The surface covered by this binder was largely helical, with aromatic and aliphatic patches bordered by lysines and arginines, and a short loop with exposed backbone. It belonged to an RNA polymerase sigma factor 70 region 4 type 2 domain-containing protein from the Bacteroidota/Chlorobiota group. Every structure and outcome here was computed, and no affinity was measured.

The target had this sequence: MDIEKRNIENQLFIDFRDNGNRQSFEELFRLVKPWMFKVINKIVNDYDDAKDIMQNSWIKLINSGNKFDPAKGNVNNLIFTIAKNEALQWKRKEKSLDRKYDLDCDEDNSQSHNDNPELMHVRNEKSDSIRYAISRLDVDYQNVILLYYYSDLSVGEIAVKLSIPEGTVKTWLDRGRQKLSKYLKHYVTN

The 89-residue minibinder started as: DDDDDEDELFIAPQEMLEDLIEMANKSGEFGITIIPADDVEDYDAKKYYVRYKMDENGKLLAYAIPKDVYEKLEKIAEKLLEELKKELQ

This is the structural model for those sequences.
């Protein structure tokens, strides 16, 4: 079905890409610019850098747009992922300049990278018991979110399925929700 | 004066949905596949939805997601975001 083709942004992008309609391209840019700028500026926190990154992102959209299929997706997602990646790459460039002076700190902490493979294996067996329990808890946060929201299982049903107390299921739901809410932090004053 | 949050109402669902898709993909239970963007044409539009992503090198990839899975994850992202906004206020 053609529901995705009826998004106004998809239609504007396709009209530009396939027919060369500059007015459709300018209208698309006008519609997406406010949120596109916010995606970028949230990462780089600099108005002038965000404007430059937005221009680069727009060029990449034009160059990548032949890969977009409006029957399968939404151009807003393509724009979002390009903008986010461009902002992250810009931020990595800044880190490379700072990293020039921070390389000594990373070398001071290189003990974890130079561990003997055999010693790392033995250490992992004992640490794996503790880290496995901790890592299993992290995976279970994610699984509990999907069991609750996707599979529509109650807290009690999840507790039975995972063989854990209901109180633990509730705690894992809360922690999983907190992890997923990281994008709301600046909207809430505590 | 929560009006300064209105432009973010589009962004936060997108970021939540990305996390849910990655989470579902890691479980291996939902039939989601990561493909090069060039391969999107091989996937039937009646069966699959596509969400683009970029790797660290700027290469364009895509999640190919069964449509029923995608539609449910999208609704979950919206529902979860609304619940969390109410709880944090």
């Amino acid at each position: 079905m053609d529901i995705e083709k009826r998004n106004i942004e998809n239609q504007l992008f396709i009209d530009f890409r396939d027919n060369g309609n500059r007015q459709s391209f300018e209208e698309l840019f006008r519609l997406v610019k406010p949120w596109m700028f916010k995606v970028i500026n949230k990462i780089v926190n600099d108005y002038d850098d965000a404007k430059d990154i937005m221009q680069n992102s727009w060029i990449k959209l034009i160059n990548s747009g032949n890969k977009f299929d409006p029957a399968k997706g939404n151009v807003n997602n393509l724009i979002f992922t390009i903008a986010k990646n461009e902002a992250l790459q810009w931020k990595r460039k800044e880190k490379s300049l700072d990293r020039k002076y921070d390389l000594d700190c990373d070398e001071d902490n290189s003990q974890s990278h130079n561990d003997n493979p055999e010693l790392m294996h033995v250490r992992n067996e004992k640490s794996d018991s503790i880290r496995y329990a901790i890592s299993r808890l992290d995976v279970d946060y994610q699984n509990v979110i999907l069991l609750y929201y996707y599979s529509d299982l109650s807290v009690g049903e999840i507790a039975v399925k995972l063989s854990i107390p209901e109180g633990t299921v509730k705690t894992w739901l809360d922690r999983g929700r907190q992890k997923l809410s990281k994008y709301l932090k600046h909207y809430v004053t505590n | 004066d929560d009006d300064d949050d209105e432009d973010e109402l589009f962004i936060a669902p997108q970021e939540m949905l990305e996390d849910l898709i990655e989470m579902a993909n890691k479980s291996g239970e939902f039939g989601i596949t990561i493909i090069p963007a060039d391969d999107v044409e091989d996937y039937d539009a009646k069966k699959y939805y596509v969400r683009y992503k970029m790797d660290e090198n700027g290469k364009l990839l895509a999640y190919a997601i069964p449509k029923d899975v995608y539609e449910k994850l999208e609704k979950i992202a919206e529902k979860l975001l609304e619940e969390l906004k109410k709880e944090l206020q």

We begin with E8K/E56N. The binder's Glu8, in the first helix, lay against target Tyr187, and its loop residue Glu56 made a backbone hydrogen bond to target Arg92. The pair was evaluated for binding, and the predicted effect was neutral. Lys8 kept the ring contact and hydrogen-bonded to Tyr187's backbone, while Asn56 only grazed target Gln89 and Arg92. Gains and losses may have cancelled, and the start remained the working design.

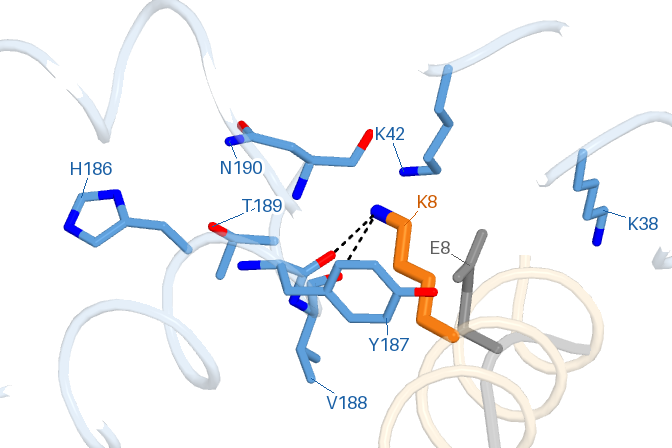
E8K near target Tyr187, with the old side chain gray, the new one orange and target residues blue. In every panel, a dashed line is a polar contact in that particular model; some don't hold up in repeat predictions, and the text doesn't count them.

K67R changed a lysine in the binder's third helix that had no lasting contact with the target. This design was predicted to perform like the working design. Arg67 reached the backbone of target Ala71, but that peripheral hydrogen bond apparently added little, and the swap was not kept.

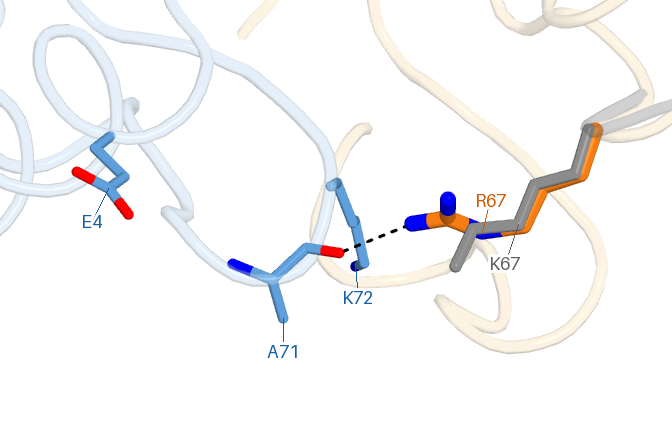
K67R with target Glu4, Ala71 and Lys72.

R51Q came next, in the binder's second strand, where Arg51 rested against target Asn77. The model suggested higher affinity than before, and this became the working design. Gln51 touched the same asparagine, so the local contacts did not explain the gain. Shedding a positive charge near a lysine-bearing surface may have helped.

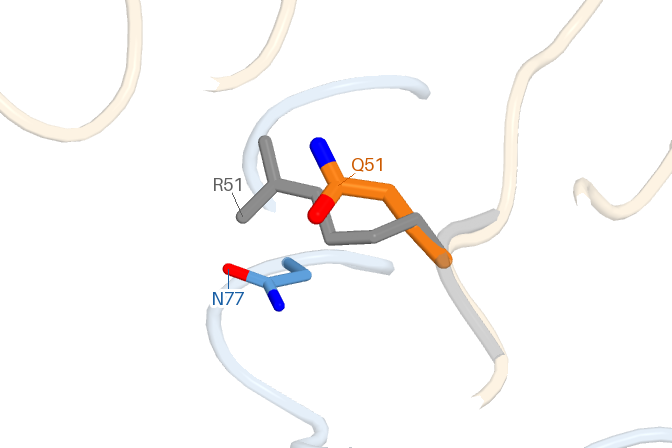
R51Q beside target Asn77, with the old binder laid onto the new pose.

E78L replaced a third-helix glutamate that only brushed target Met1. Against the working design, the variant was predicted to be an equally good binder. Leu78 found no stable partner, so its hydrophobic surface probably had nothing to bury against. It was set aside.

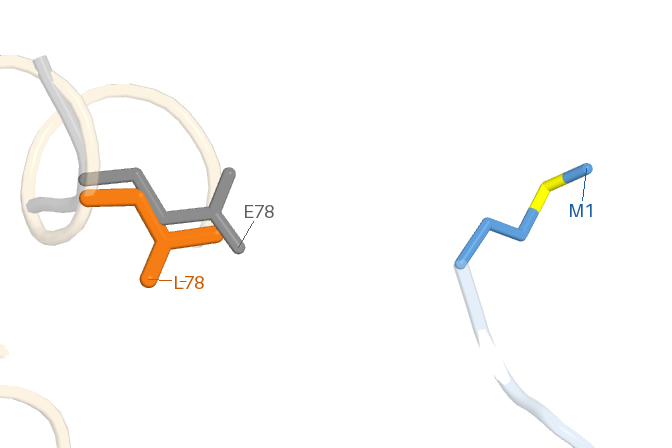
E78L near target Met1.

Near the end of that helix, L88E replaced a leucine that now leaned on target Leu146 and Tyr150. The computed verdict on binding was neutral. The binder shifted, leaving Glu88 just within reach of target Ser181, while binder Val69 and Leu73 met Tyr150. That repacking may have compensated, and the working design stood.

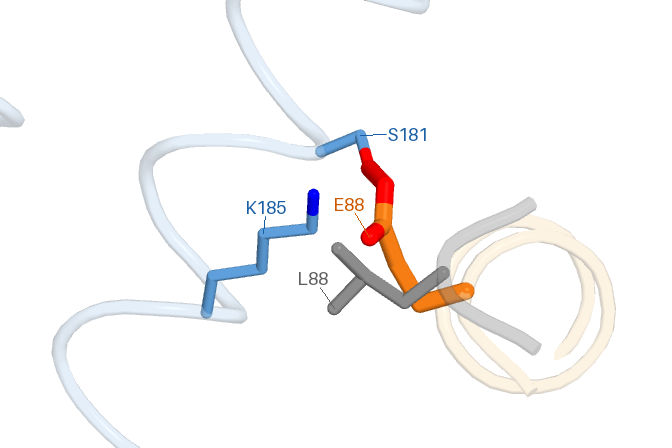
L88E with target Ser181 and Lys185, the old binder overlaid on the new pose.

V40Y/E41L altered the second helix, where binder Val40 made a backbone hydrogen bond to target Lys72 and Glu41 skimmed the same lysine. The design was predicted to underperform the working design and was dropped. Both new residues made backbone hydrogen bonds to Lys72, and Tyr40 also bonded to the backbone of target Lys67, Phe68 and Asp69. Binder Tyr52, however, lost its own bond to Asp69. The new tyrosine may have competed with it, though neither swap was tested alone.

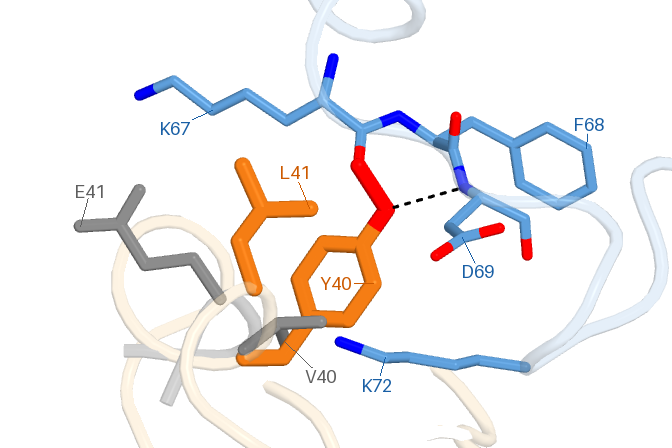
V40Y/E41L against target Lys67, Phe68, Asp69 and Lys72.

Y52F removed the hydroxyl from that second-strand tyrosine, which hydrogen-bonded to the backbone of target Lys67 and Asp69 and nestled against Phe68 and Leu78. The model put affinity far lower than before, and the swap was rejected. The binder moved, and Phe52 landed on a different patch, at target Lys38, Val39 and Lys42. The hydroxyl had probably fixed the ring, and the strand with it, against the target loop.

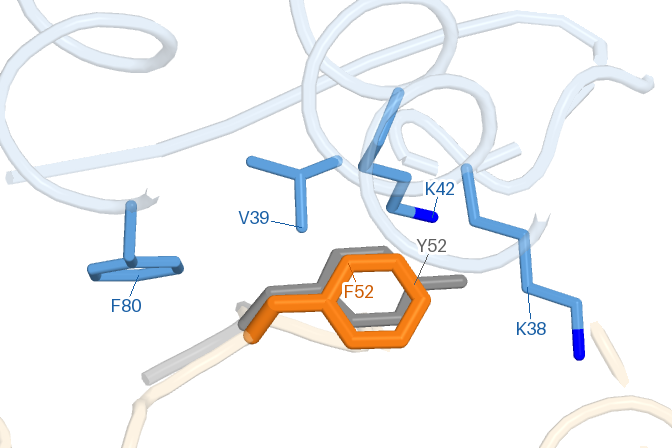
Y52F with target Lys38, Val39, Lys42 and Phe80, the old binder overlaid on the new pose.

G58S added a side chain in the third strand, where binder Gly58 lay at the fringe of target Lys60, Asn85 and Gln89. The variant was expected to bind as well as the working design. Ser58 hydrogen-bonded to Asn85 and Gln89, perhaps merely replacing bonds those amides could make with water. Glycine stayed.

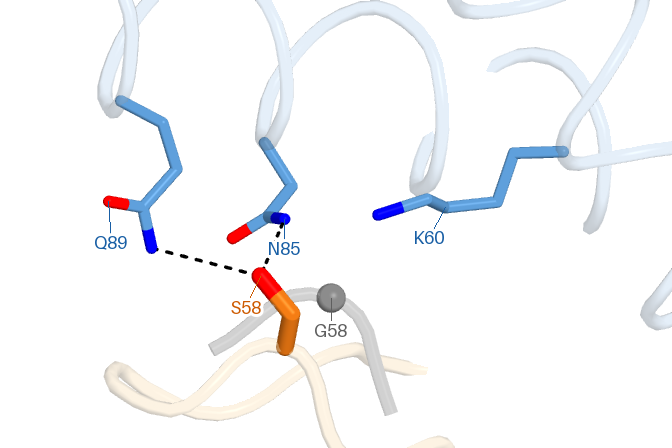
G58S near target Lys60, Asn85 and Gln89.

D38E lengthened a second-helix aspartate that lay against target Lys67 and formed a salt bridge with it. Its predicted effect on binding was neutral. Glu38 preserved the bridge, suggesting that the flexible lysine could accommodate either length, and the working design was unchanged.

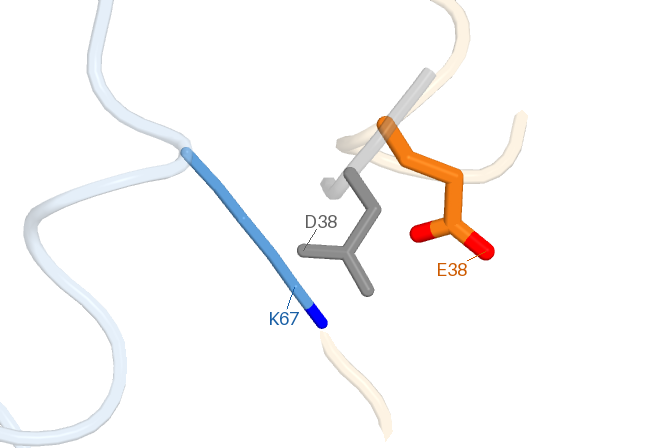
D38E beside target Lys67.

E56D shortened the binder's loop glutamate, whose backbone now hydrogen-bonded to target Gln89. In the model, this design matched the working design. Asp56 made the same bond, as one might expect of a main-chain contact, and it was not adopted.

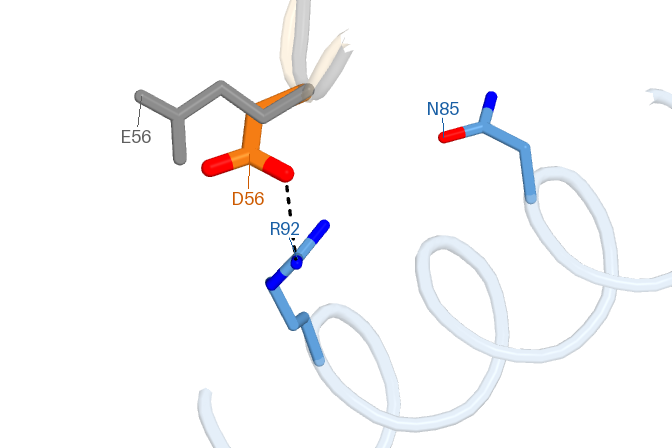
E56D near target Asn85 and Arg92.

I11W/G58H enlarged two binder residues. Ile11, in the first helix, sat among target Trp35, Lys38 and Val39, while Gly58 hardly reached Lys60, Asn85 and Gln89. The model suggested lower affinity, so the pair was discarded. Trp11 met target Trp35, Val39 and Lys42, and His58 bonded to Asn85 and Gln89. But the binder shifted, and its Tyr52 and Met54 lost hydrogen bonds to target Asp69 and Thr81, respectively. Added bulk at either site could have unseated the strand.

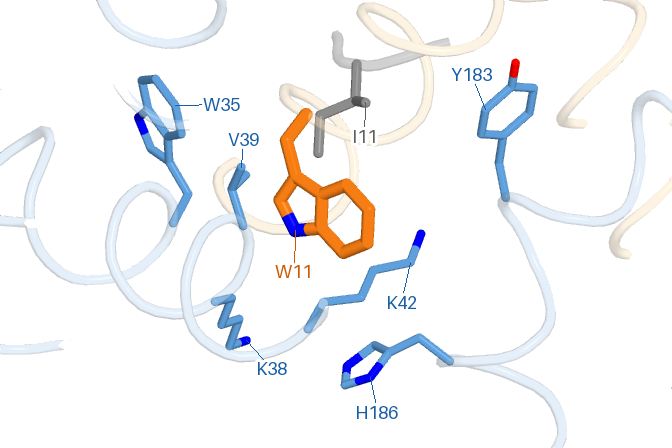
I11W with target Trp35, Lys38, Val39 and Lys42.

P13Y/L84F introduced aromatic rings into the first and third helices. Binder Pro13 had no regular partner, and Leu84 touched target Ile134 and Leu146. Compared with the working design, this was predicted to be the stronger binder, and it took over. Tyr13 met target Met1, Phe84 settled against Arg177, Leu180 and Ser181, and binder Ala12 gained contact with target Tyr183 and Leu184. Fuller packing or relief of a helical proline could explain the gain, but the credit could not be divided.

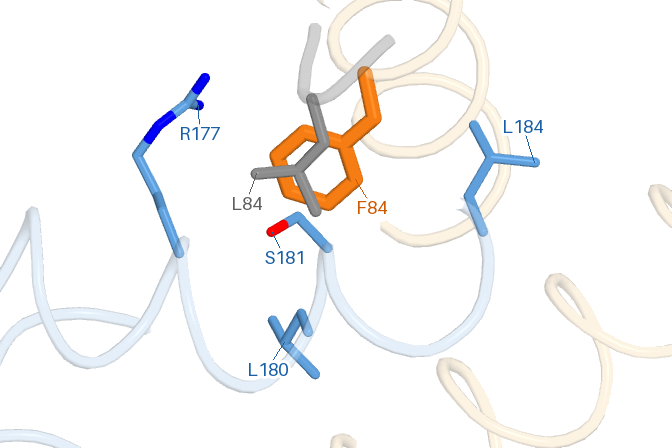
L84F against target Arg177, Leu180, Ser181 and Leu184, the old binder overlaid on the new pose.

E8Y/E78L replaced two binder glutamates. Glu8 still lay on target Tyr187, and Glu78 now hydrogen-bonded to the backbone of target Met1. The predicted effect was unfavorable, and neither swap was kept. Tyr8 spread across target Lys38, Tyr187, Val188 and Asn190, but Leu78 could not make the Met1 bond, and binder Phe10 lost touch with that methionine. Leucine had been tolerated before this bond existed, so its loss may have mattered, though Tyr8 could also have contributed.

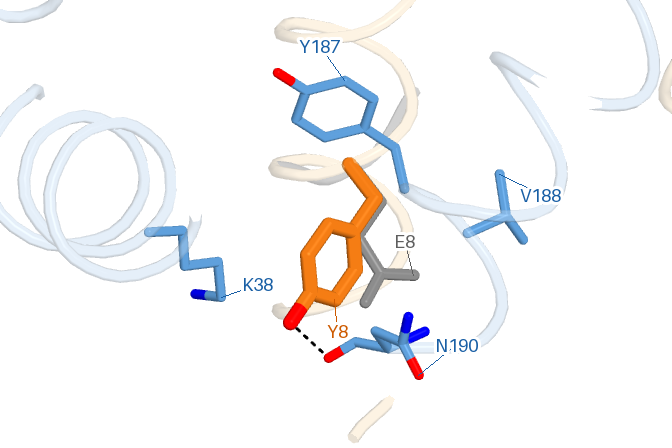
E8Y with target Lys38, Tyr187, Val188 and Asn190.

E8Y/L9D again replaced the glutamate on target Tyr187, along with binder Leu9, which only glanced off target Leu184. This design was predicted to perform like the working design and was not retained. Tyr8 rested on target Lys38, and Asp9 had no consistent partner. Tyrosine thus seemed tolerable here, which cast more suspicion on Leu78 in the previous pair, without settling the matter.

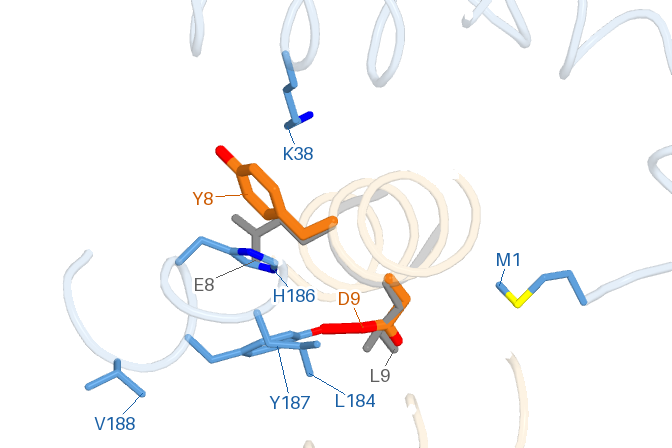
E8Y/L9D near target Lys38, Leu184 and Tyr187.

K53V changed a second-strand lysine that scarcely reached target Thr81. The model left affinity where it was. Val53 was just as marginal, suggesting that this side chain contributed little to the interface, and lysine stayed.

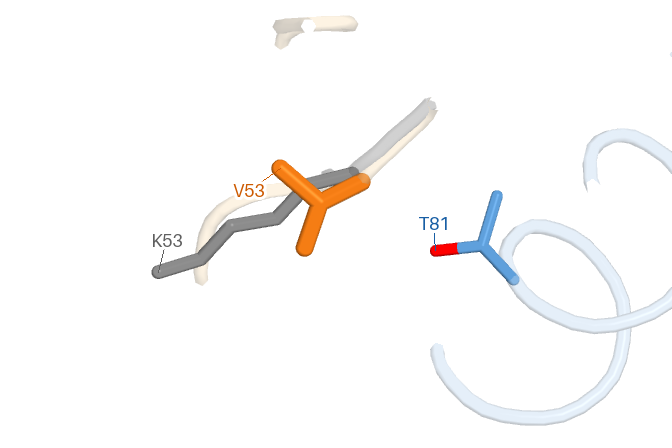
K53V near target Thr81.

In E56H/K85L, the binder's loop residue Glu56 had been faintly touching target Gln89, and its third-helix Lys85 lay against target Leu184. The variant was predicted to bind about as well as the working design and was passed over. His56 made a backbone hydrogen bond to target Arg92, and Leu85 kept the Leu184 contact, which lysine's aliphatic stem had probably served well enough.

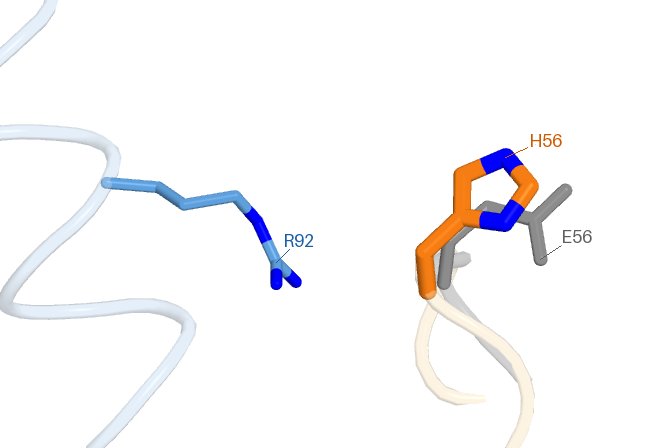
E56H beside target Arg92.

The best design overall carried P13Y/R51Q/L84F. It was predicted to bind far better than the start, with a confidently modelled interface.

Its sequence was: DDDDDEDELFIAYQEMLEDLIEMANKSGEFGITIIPADDVEDYDAKKYYVQYKMDENGKLLAYAIPKDVYEKLEKIAEKLLEEFKKELQ

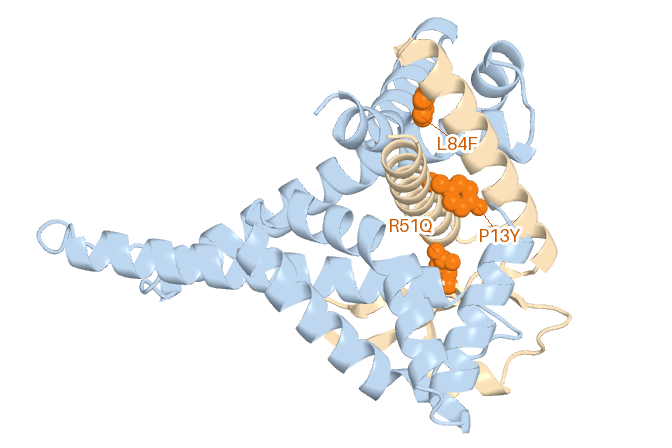
The final complex, with the target pale blue, the binder pale orange and side chains differing from the start as orange spheres.

So what did this target want? The predictions most clearly favored tyrosine at binder position 52, with its ring on target Phe68 and Leu78 and its hydroxyl available to the loop backbone. They preferred neutral glutamine to arginine at 51, and favored aromatics at 13 and 84 as a pair.

The favored model also placed hydrophobic binder residues on the target's greasy patches: Phe10 and Ile11 on Trp35, Met16 on Leu180, and Phe30, Leu73 and Ile76 on Tyr150. Acids met the basic rim, with binder Asp7 paired to target Lys38, Glu15 and Glu18 to Lys84, Asp38 to Lys67, and Glu83 and Glu87 to Arg177. Most of these were never varied, so their importance was inferred from the structure.

The predictions argued against removing the Tyr52 hydroxyl, against the bulky pairs at 40/41 and 11/58, and more tentatively against losing Glu78 once it engaged target Met1. Binder positions 53, 56 and 67 tolerated the changes tried, and extra hydrogen bonds at the edge brought no predicted benefit on their own.